# Editing a nanobody against the flagellar brake protein YcgR

The target was YcgR from Aquisalimonas: MVEEGSAPEDGDRFTLTHQPDIVAVLRQLARRPELITAYFNQGRESINTAVVRVDPDRGELDLDPGPEPDVNRRALAAGSLVCMARENNVSVRFRVNTVREKESKDGTVFRAPLPDSLYRLQRREYFRVPTAVAKPVTCRIPTDDGETYTFRAMDLSLGGIGIIDASMDLSLSLRDVFSNCEVEIPGSSPLVMDLEVRNISRHMFRDGTVGRRVGLAFRNLSTNGSTLLQRYLQRLQIAQRSTQPDFD

The starting nanobody, numbered sequentially like the target, was: QVQLQESGGGLVQPGGSLRLSCSASGSLSDSIFVGWYRQALGKQRELVANIFGGGFTFYIDSVKGRFTISRDNAKNMVYLQMNSLKPEDTAVYFCNARAPVPGNPGETVDYWGQGTQVTVSS

In silico complex, binder last:
């Protein structure tokens, strides 16, 4: 329990502080490039900008300045910008400080140190990310009779997992809670948590077999487990965007 | 609503030049990011060049030094000058404009033209 200030807020789960992860998000913003709204003067003013360069070796990034010289002068005098970008269901927010104007052969840029943290939030709460076929995520559910049932995940979010159940051997009802379940994420230790059944729907397999898709909510996932899950989900989303053009 | 119309595509021999134009029905004011994309047969659409609201220009490596993007705000026009054309540049070229969604920070909407064919062959 935190006694020396406020308890950690739910928003801390969405804050990236590991520089390679921050750089990956900034580079993704630069690739398409995404339009960023950068606020200053307590949110009273803004410019529309974009990330034009990320230089992790120097610990810097470059942003496009705004189109109006007077607004640019005030942004530089403020020295700090709160940058917001939104793509589909994902919101990104970060602060850049010590903003300076620099001339380059490709134009004038606003240069700043890389942010120390970056907030990345799905617009829909607990947006589900499809798992990769080549690197599966599995879910193990032990039961009171000593059996352990193993399922492949179809999708994963910060708050839950969607599994596919072809055999229908496990007895499931809405709001059932299974203790000490394990979710195996590629490249990490198994995540341990309790799972609560939130939805059950019919699923037709390619061979015509009828089974079910089960949506399960995480209960009692540790802080460390939540951090590992968040990193995996963000890397998965970044990798999926890097391999597909987005014209919508 | 902004409608974009490309022109200037055509057939050209290797080493030749073309100038693509993109006209907009609405203002391409400084708040709109404008770019050119291309899609070759059987390939995914790829960015070619952007010109940003602050004037910064970006080019992918394969066209850098050969293509030049520019804009004329008085005429609501964006241009792509393509020099030293290669067969690899053959594609449908699309104009794109991105505008912020009012009241939704960082959120954008994309407008696309219908495309213009560029063919580089002997």
């Amino acid at each position: 329990m935190v006694e020396e200030g406020s308890a950690p807020e739910d928003g801390d789960r969405f804050t990236l502080t590991h520089q390679p992860d921050i750089v990956a998000v900034l580079r993704q913003l630069a690739r398409r490039p995404e339009l960023i709204t950068a606020y200053f003067n307590q949110g009273r003013e803004s410019i529309n900008t974009a990330v034009v360069r990320v230089d992790p070796d120097r610990g810097e990034l470059d942003l496009d300045p705004g189109p109006e010289p007077d607004v640019n002068r005030r942004a530089l005098a403020a020295g700090s910008l709160v940058c917001m970008a939104r793509e589909n269901n994902v919101s990104v927010r970060f602060r850049v400080n010590t903003v300076r104007e620099k001339e380059s052969k490709d134009g004038t840029v606003f240069r700043a140190p890389l942010p120390d943290s970056l907030y990345r939030l799905q617009r829909r709460e607990y947006f589900r990310v499809p798992t990769a076929v080549a690197k599966p995520v599995t879910c193990r559910i032990p039961t009171d009779d000593g059996e352990t049932y193993t399922f492949r995940a179809m999708d994963l979010s910060l708050g839950g997992i969607g599994i596919i159940d072809a055999s229908m051997d496990l007895s499931l009802s809405l709001r059932d809670v299974f203790s000490n379940c394990e979710v195996e994420i590629p490249g990490s230790s198994p995540l341990v948590m309790d799972l609560e059944v939130r939805n059950i729907s019919r699923h037709m397999f390619r061979d015509g077999t009828v089974g079910r898709r089960v949506g399960l909510a995480f209960r009692n996932l540790s802080t460390n487990g939540s951090t590992l899950l968040q990193r995996y989900l963000q890397r998965l989303q970044i990798a999926q965007r890097s391999t597909q053009p987005d014209f919508d | 609503q902004v409608q974009l119309q490309e022109s200037g595509g055509g057939l050209v021999q290797p080493g030749g030049s073309l100038r693509l134009s993109c006209s907009a029905s609405g203002s391409l004011s400084d708040s709109i990011f404008v770019g050119w994309y291309r899609q070759a047969l059987g390939k995914q659409r790829e960015l070619v060049a952007n010109i940003f609201g602050g004037g910064f220009t970006f080019y992918i490596d394969s066209v850098k030094g050969r293509f030049t993007i520019s804009r004329d705000n008085a005429k609501n026009m964006v241009y792509l000058q393509m020099n030293s054309l290669k067969p690899e540049d053959t594609a449908v070229y699309f104009c794109n404009a991105r505008a912020p969604v009012p009241g939704n920070p960082g959120e954008t909407v994309d407008y696309w033209g219908q495309g213009t064919q560029v063919t580089v062959s002997s």

All structures and effects described here were predicted, and none was measured.

## 1. G53E/P105N

Binder Gly53, in CDR2, grazed target Asp64 and Pro67, while Pro105, in CDR3, brushed target Tyr39 and Arg86. The model suggested far lower affinity than for the starting design, which remained the parent. No reliable pose emerged. Glutamate beside the acidic Asp64 may have been repelled, though either edit could have been responsible.

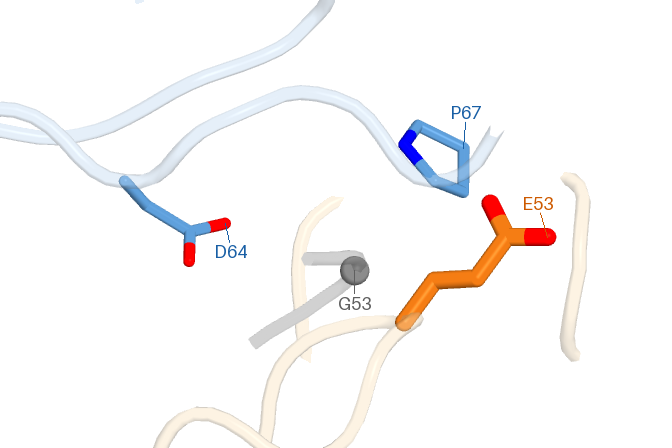
G53E on the parent's pose near target Asp64 and Pro67, with the old side chain gray, the new one orange and target residues blue. Dashes in these pictures mark polar contacts in a single prediction; the text follows the consensus of the predictions, so the two can differ.

## 2. D30N/G54F

Binder Asp30, in CDR1, rested against target Pro67, and the backbone of CDR2's Gly54 hydrogen-bonded to target Asp64. The pair was predicted to weaken binding greatly and was dropped. The complex could not be placed confidently, perhaps because a phenyl ring crowded that close backbone approach.

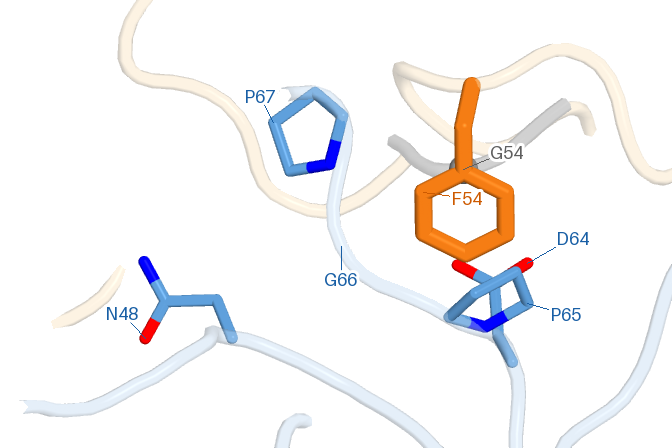
G54F on the parent's pose near target Asn48 and Asp64 through Pro67.

## 3. P102R/T108S

In CDR3, Pro102 had no lasting contact and Thr108 lay against target Leu35. The computed consequence was a gain in binding, and this candidate became the parent. Ser108 kept the Leu35 contact, while Arg102 found no stable partner. The pose shifted, bringing binder Phe56 against target Gly107 and binder Pro100 against target Asn48. The edited residues' own contacts did not explain the gain.

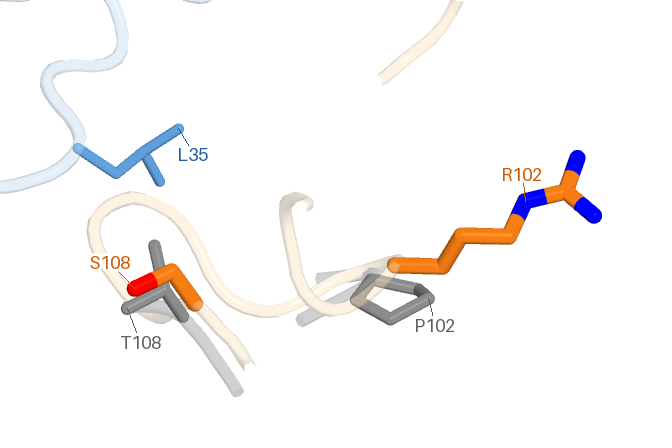
T108S and P102R, with target Leu35.

## 4. F33P/P105Y

Binder Phe33, in CDR1, lay against target Pro33, and binder Pro105 now rested on target Tyr39. Predicted affinity was higher than the parent's, so both edits were carried forward.

In a shifted pose, the new binder Pro33 met target Leu35, and Tyr105 spread across target Tyr39, Met84, Pro245 and Phe247. Binder Ser31 gained hydrogen bonds to target Asn48, although binder Ile32 and Phe52 lost some packing. An aromatic ring plausibly suited that largely hydrophobic patch, but its share of the gain was not isolated.

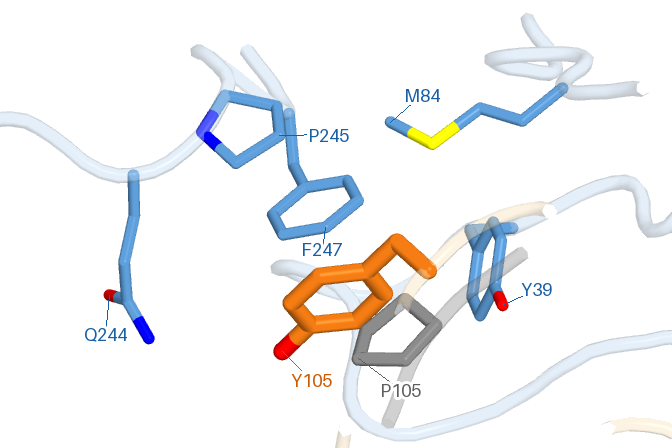
P105Y near target Tyr39, Met84, Pro245 and Phe247, with the old binder overlaid on the new pose.

## 5. G55E/P100G

CDR2's Gly55 skimmed target Asp64, and CDR3's Pro100 sat against target Leu35 and Asn48. The model put affinity far below the parent's, and the candidate was discarded. It had no dependable pose. Another acid near Asp64, a floppier CDR3, or both could have been the cause.

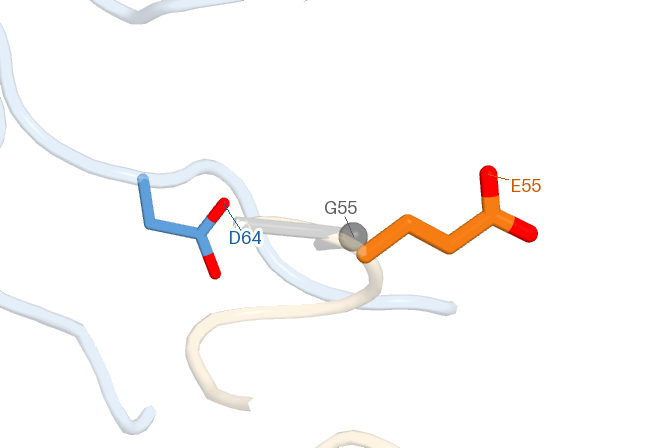
G55E on the parent's pose beside target Asp64.

## 6. F58I/Y105S

CDR2's Phe58 leaned on target Pro33, while binder Tyr105 covered the patch around target Met84. These edits were predicted to weaken binding sharply, so the parent stayed. Ile58 only grazed target Val52, and Ser105 made glancing contacts. As the pose moved, binder Phe52 regained packing, but binder Phe56 left target Pro33 and Ala50. Removing two aromatic rings probably cost too much buried surface.

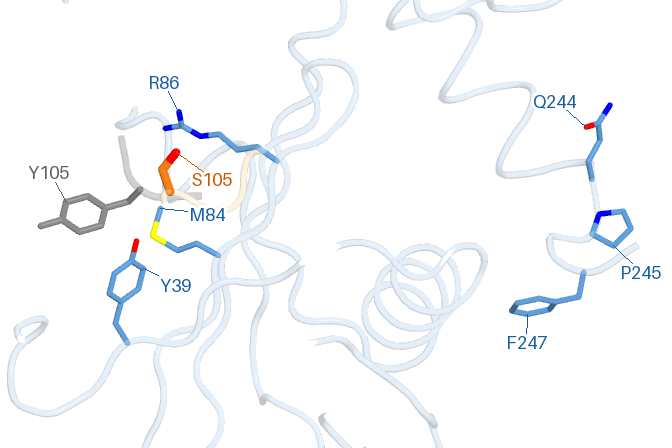
Y105S near target Tyr39, Met84, Arg86, Pro245 and Phe247.

## 7. F52V/G106W

CDR2's Phe52 nestled against target Pro33, Thr49 and Ala50, and CDR3's Gly106 lightly touched target Tyr39 and Met84 through Arg86. The modelled result was a large loss of binding, and neither edit was kept. No convincing complex formed. Valine may have underfilled the phenylalanine's site, or tryptophan may have lacked room.

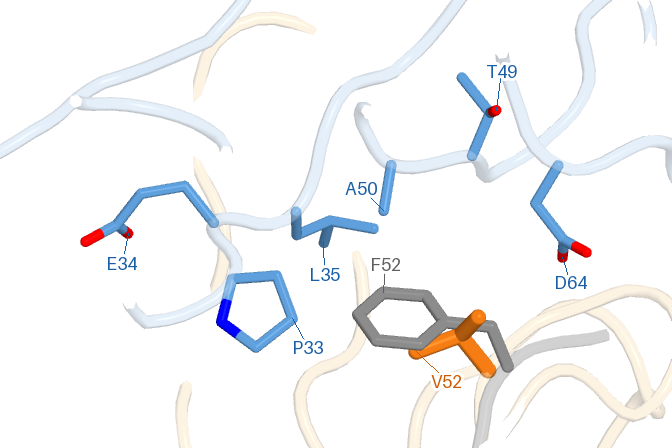
F52V on the parent's pose near target Pro33, Leu35, Thr49 and Ala50.

## 8. G54V/G106T

The backbone of binder Gly54 now hydrogen-bonded to both Asp64 and Pro65 of the target, while binder Gly106 made only light contacts. Predicted affinity was much lower, leaving the parent in place. The pose was unresolved. Both new side chains branch close to the backbone, which may have hindered loop shapes that glycine allowed.

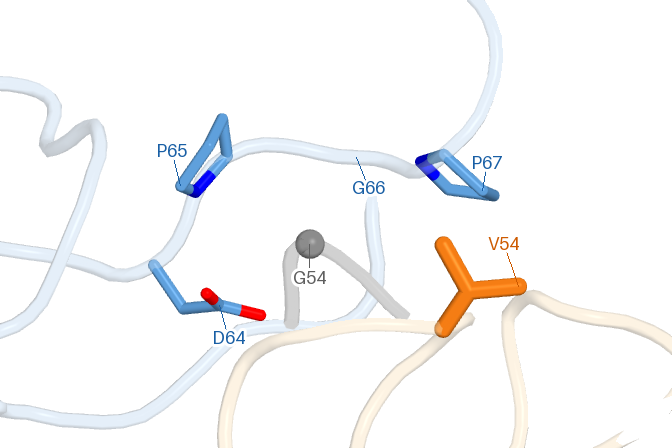
G54V on the parent's pose near target Asp64 through Pro67.

## 9. S31T/S108G

CDR1's Ser31 hydrogen-bonded to target Asn48 through both backbone and side chain and lay against target Pro67. Binder Ser108 just reached target Leu35. The model suggested a steep fall in affinity, and the pair was set aside.

Thr31 held no persistent contact, while Gly108 still brushed Leu35. In the altered pose, binder Asn50 gained a hydrogen bond to target Arg32, but binder Tyr105 left target Pro245 and Phe247. Threonine's extra methyl may not have fitted where serine had.

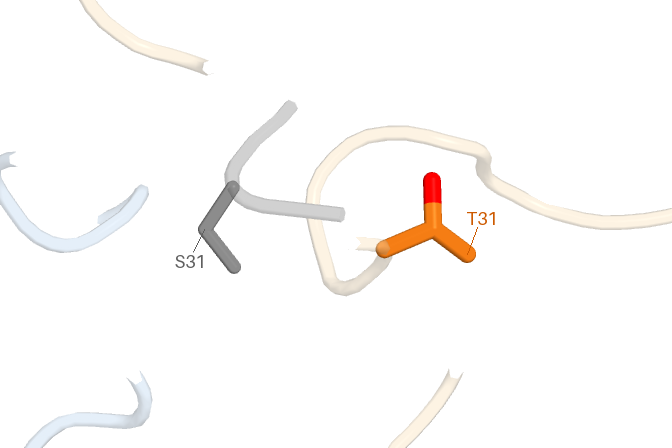
S31T with the old binder overlaid on the new pose and no target residue close enough to draw.

## 10. F52I/G53S

Binder Phe52 contacted target Pro33, Thr49 and Ala50, and its neighbor Gly53 skirted the target's Asp64–Pro67 loop. Binding was predicted to be much weaker, so the parent was retained. No trustworthy pose was found. Isoleucine, like valine, may have been a poor substitute for a flat ring, and even serine may have crowded position 53.

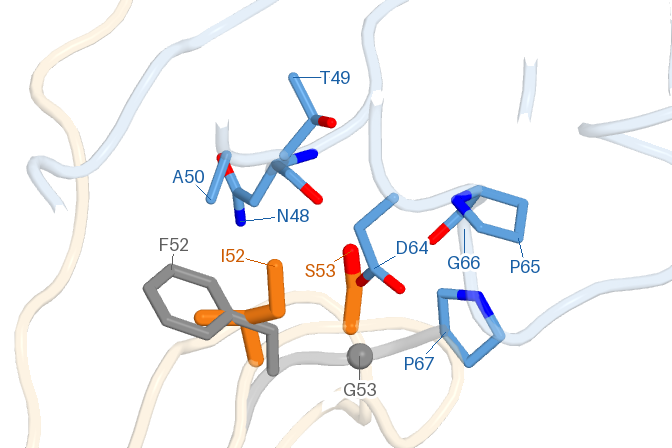
F52I and G53S on the parent's pose near target Asn48 through Ala50 and Asp64 through Pro67.

## 11. G54A/Y105W

Binder Gly54 held its backbone bonds to target Asp64 and Pro65, and binder Tyr105 lay over the Met84 patch of the target. The computed effect was a heavy loss of binding, and the candidate was dropped. Its placement was uncertain. Even a methyl may have been too much at position 54, though the larger ring at 105 could also have interfered.

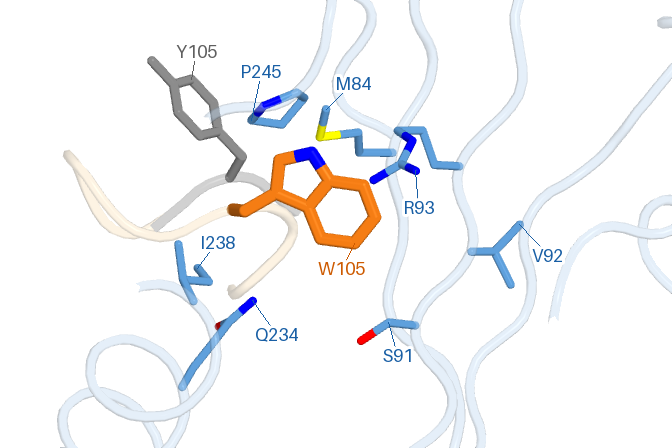
Y105W on the parent's pose near target Met84, Ser91, Arg93 and Pro245.

## 12. G53E/R98G

Binder Gly53 bordered the target's Asp64 loop, and CDR3's Arg98 rested on target Leu35. Predicted affinity fell far short of the parent's, and neither edit survived. Again no firm pose emerged. This second setback with Glu53 fitted repulsion or crowding near Asp64, but the loss of the arginine clouded that reading.

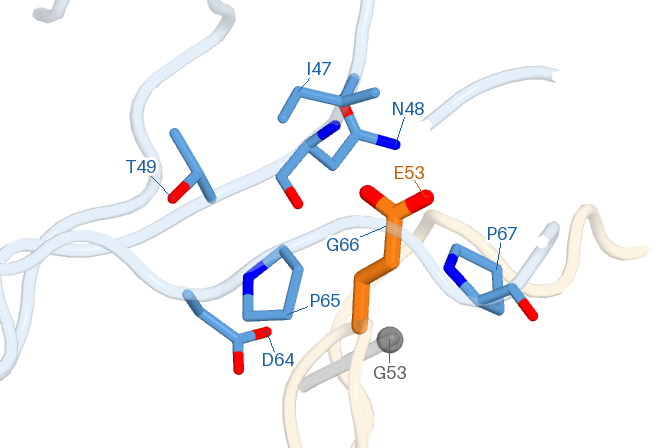
G53E on the parent's pose near target Asn48, Thr49 and Asp64 through Pro67.

## 13. N50L/P100A

CDR2's Asn50 only brushed target Arg32 and Pro33, while binder Pro100 pressed on target Leu35 and Asn48. The model suggested higher affinity, making this candidate the parent.

Leu50 settled against target Pro33, a sensible nonpolar pairing, and Ala100 touched the target only lightly. With the pose shifted, binder Arg102 hydrogen-bonded to the backbone of target Gly43. The backbones of binder Gly103 and Tyr105 bonded to target Tyr39 and Ser91, respectively, while Tyr105 gave up its packing on target Tyr39, Met84 and Pro245. Better CDR2 packing and a resettled CDR3 may both have contributed.

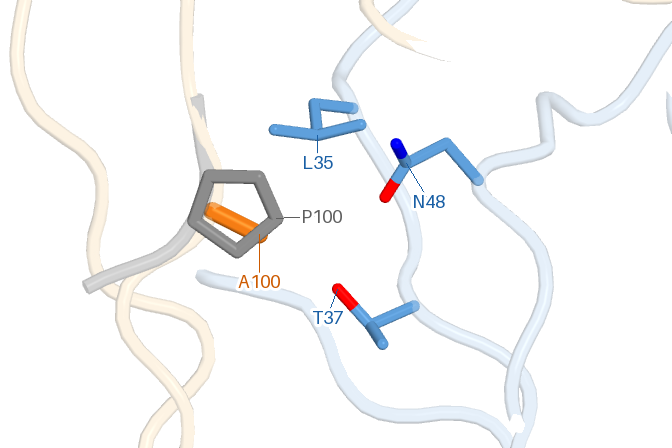
P100A near target Leu35, Thr37 and Asn48, with the old binder overlaid on the new pose.

## 14. F52G/R102L

Binder Phe52 still sat against target Pro33, Thr49 and Ala50, while binder Arg102 lay along target Tyr39 and bonded to target Gly43. The pair was predicted to weaken binding severely and was not kept. No credible pose remained. Glycine presumably left a cavity, and leucine's side chain could not form hydrogen bonds.

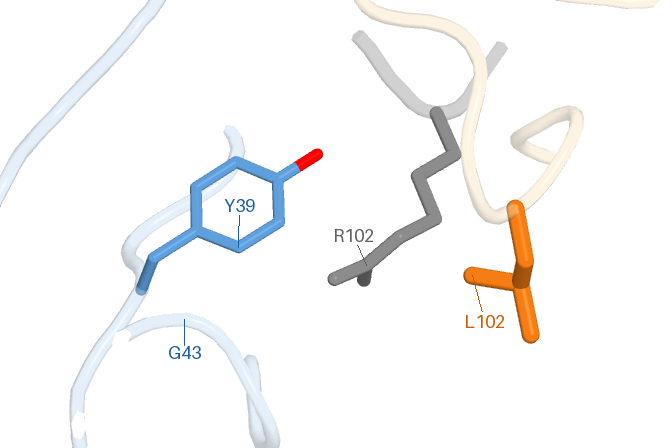
R102L on the parent's pose near target Tyr39 and Gly43.

## 15. I32L/G54L

CDR1's Ile32 grazed target Asn48, and binder Gly54 kept its bonds to target Asp64 and Pro65. The modelled outcome was a large loss of binding, so the parent stood. The complex was again unresolved. Every replacement of Gly54 had fared this way, suggesting little room for a side chain, although each came with a second edit.

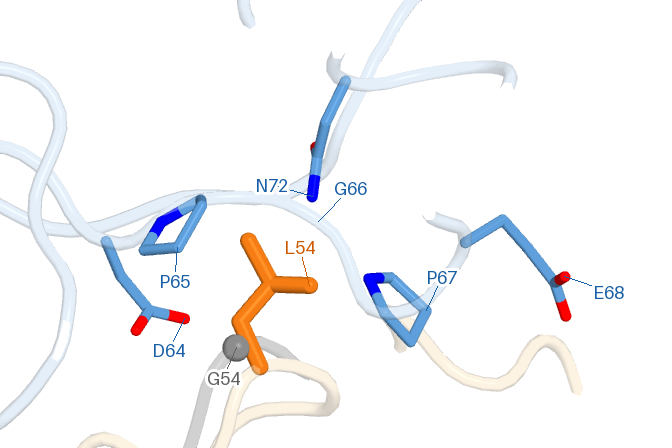
G54L on the parent's pose near target Asp64 through Glu68 and Asn72.

## 16. A99F/S108I

In CDR3, Ala99 skimmed target Leu35, and Ser108 now hydrogen-bonded to target Arg219. Predicted affinity was about the same, and the parent was retained. Both new side chains merely brushed Leu35. The Arg219 bond disappeared and, as the pose shifted, so did the bond from binder Gly103 to target Tyr39. Neither bond seemed essential, and the added bulk found little to cover.

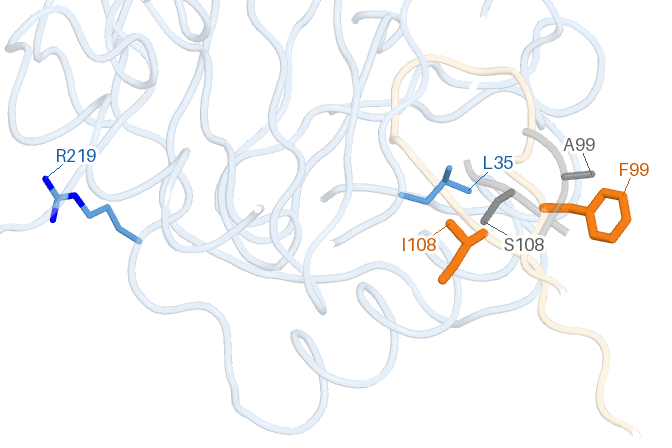
S108I and A99F near target Leu35 and Arg219.

## The final design

Candidate 13 was the best overall, carrying F33P/N50L/P100A/P102R/P105Y/T108S. It had a confidently modelled interface and was predicted to bind far better than the starting design.

Its sequence was: QVQLQESGGGLVQPGGSLRLSCSASGSLSDSIPVGWYRQALGKQRELVALIFGGGFTFYIDSVKGRFTISRDNAKNMVYLQMNSLKPEDTAVYFCNARAAVRGNYGESVDYWGQGTQVTVSS

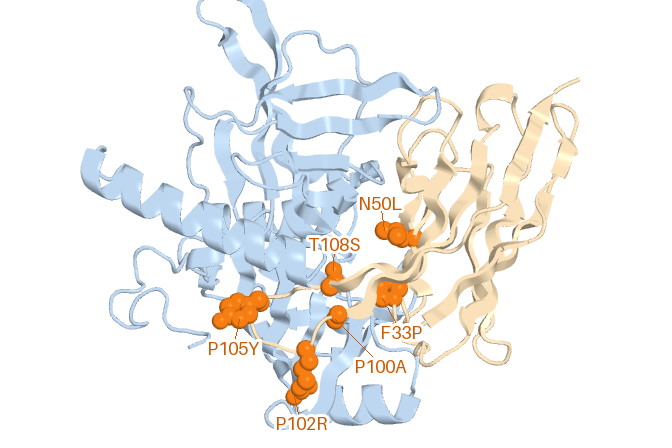
The final complex, with the target pale blue, the binder pale orange and side chains that differ from the start as orange spheres.

## What the predictions favored

Because edits came in pairs, these preferences remained inferences. In CDR2, the predictions favored a nonpolar cluster of Leu50, Phe52, Phe56 and Phe58 around target Pro33, reaching to target Ala50. They also favored glycines at binder positions 53 to 55, with the Gly54 backbone bonded to target Asp64 and Pro65. In CDR1, a small serine at 31 suited target Asn48, and proline at 33 met target Leu35.

In CDR3, the favored design had alanine at 100, arginine at 102 against target Tyr39 and Gly43, and tyrosine at 105 against target Ser91 and Arg123. Salt bridges joined binder Arg98, Glu107 and Asp110 to target Glu196, Arg123 and Arg219, respectively. Framework Gln44, Arg45 and Trp112 added contacts around target Asp176 to Ser179, though these were never edited.

The predictions argued against acids or added bulk beside the target's Asp64 loop, smaller replacements for the binder's interface aromatics, and side chains at binder Gly106. Larger hydrophobic residues at binder positions 99 and 108 offered no predicted advantage.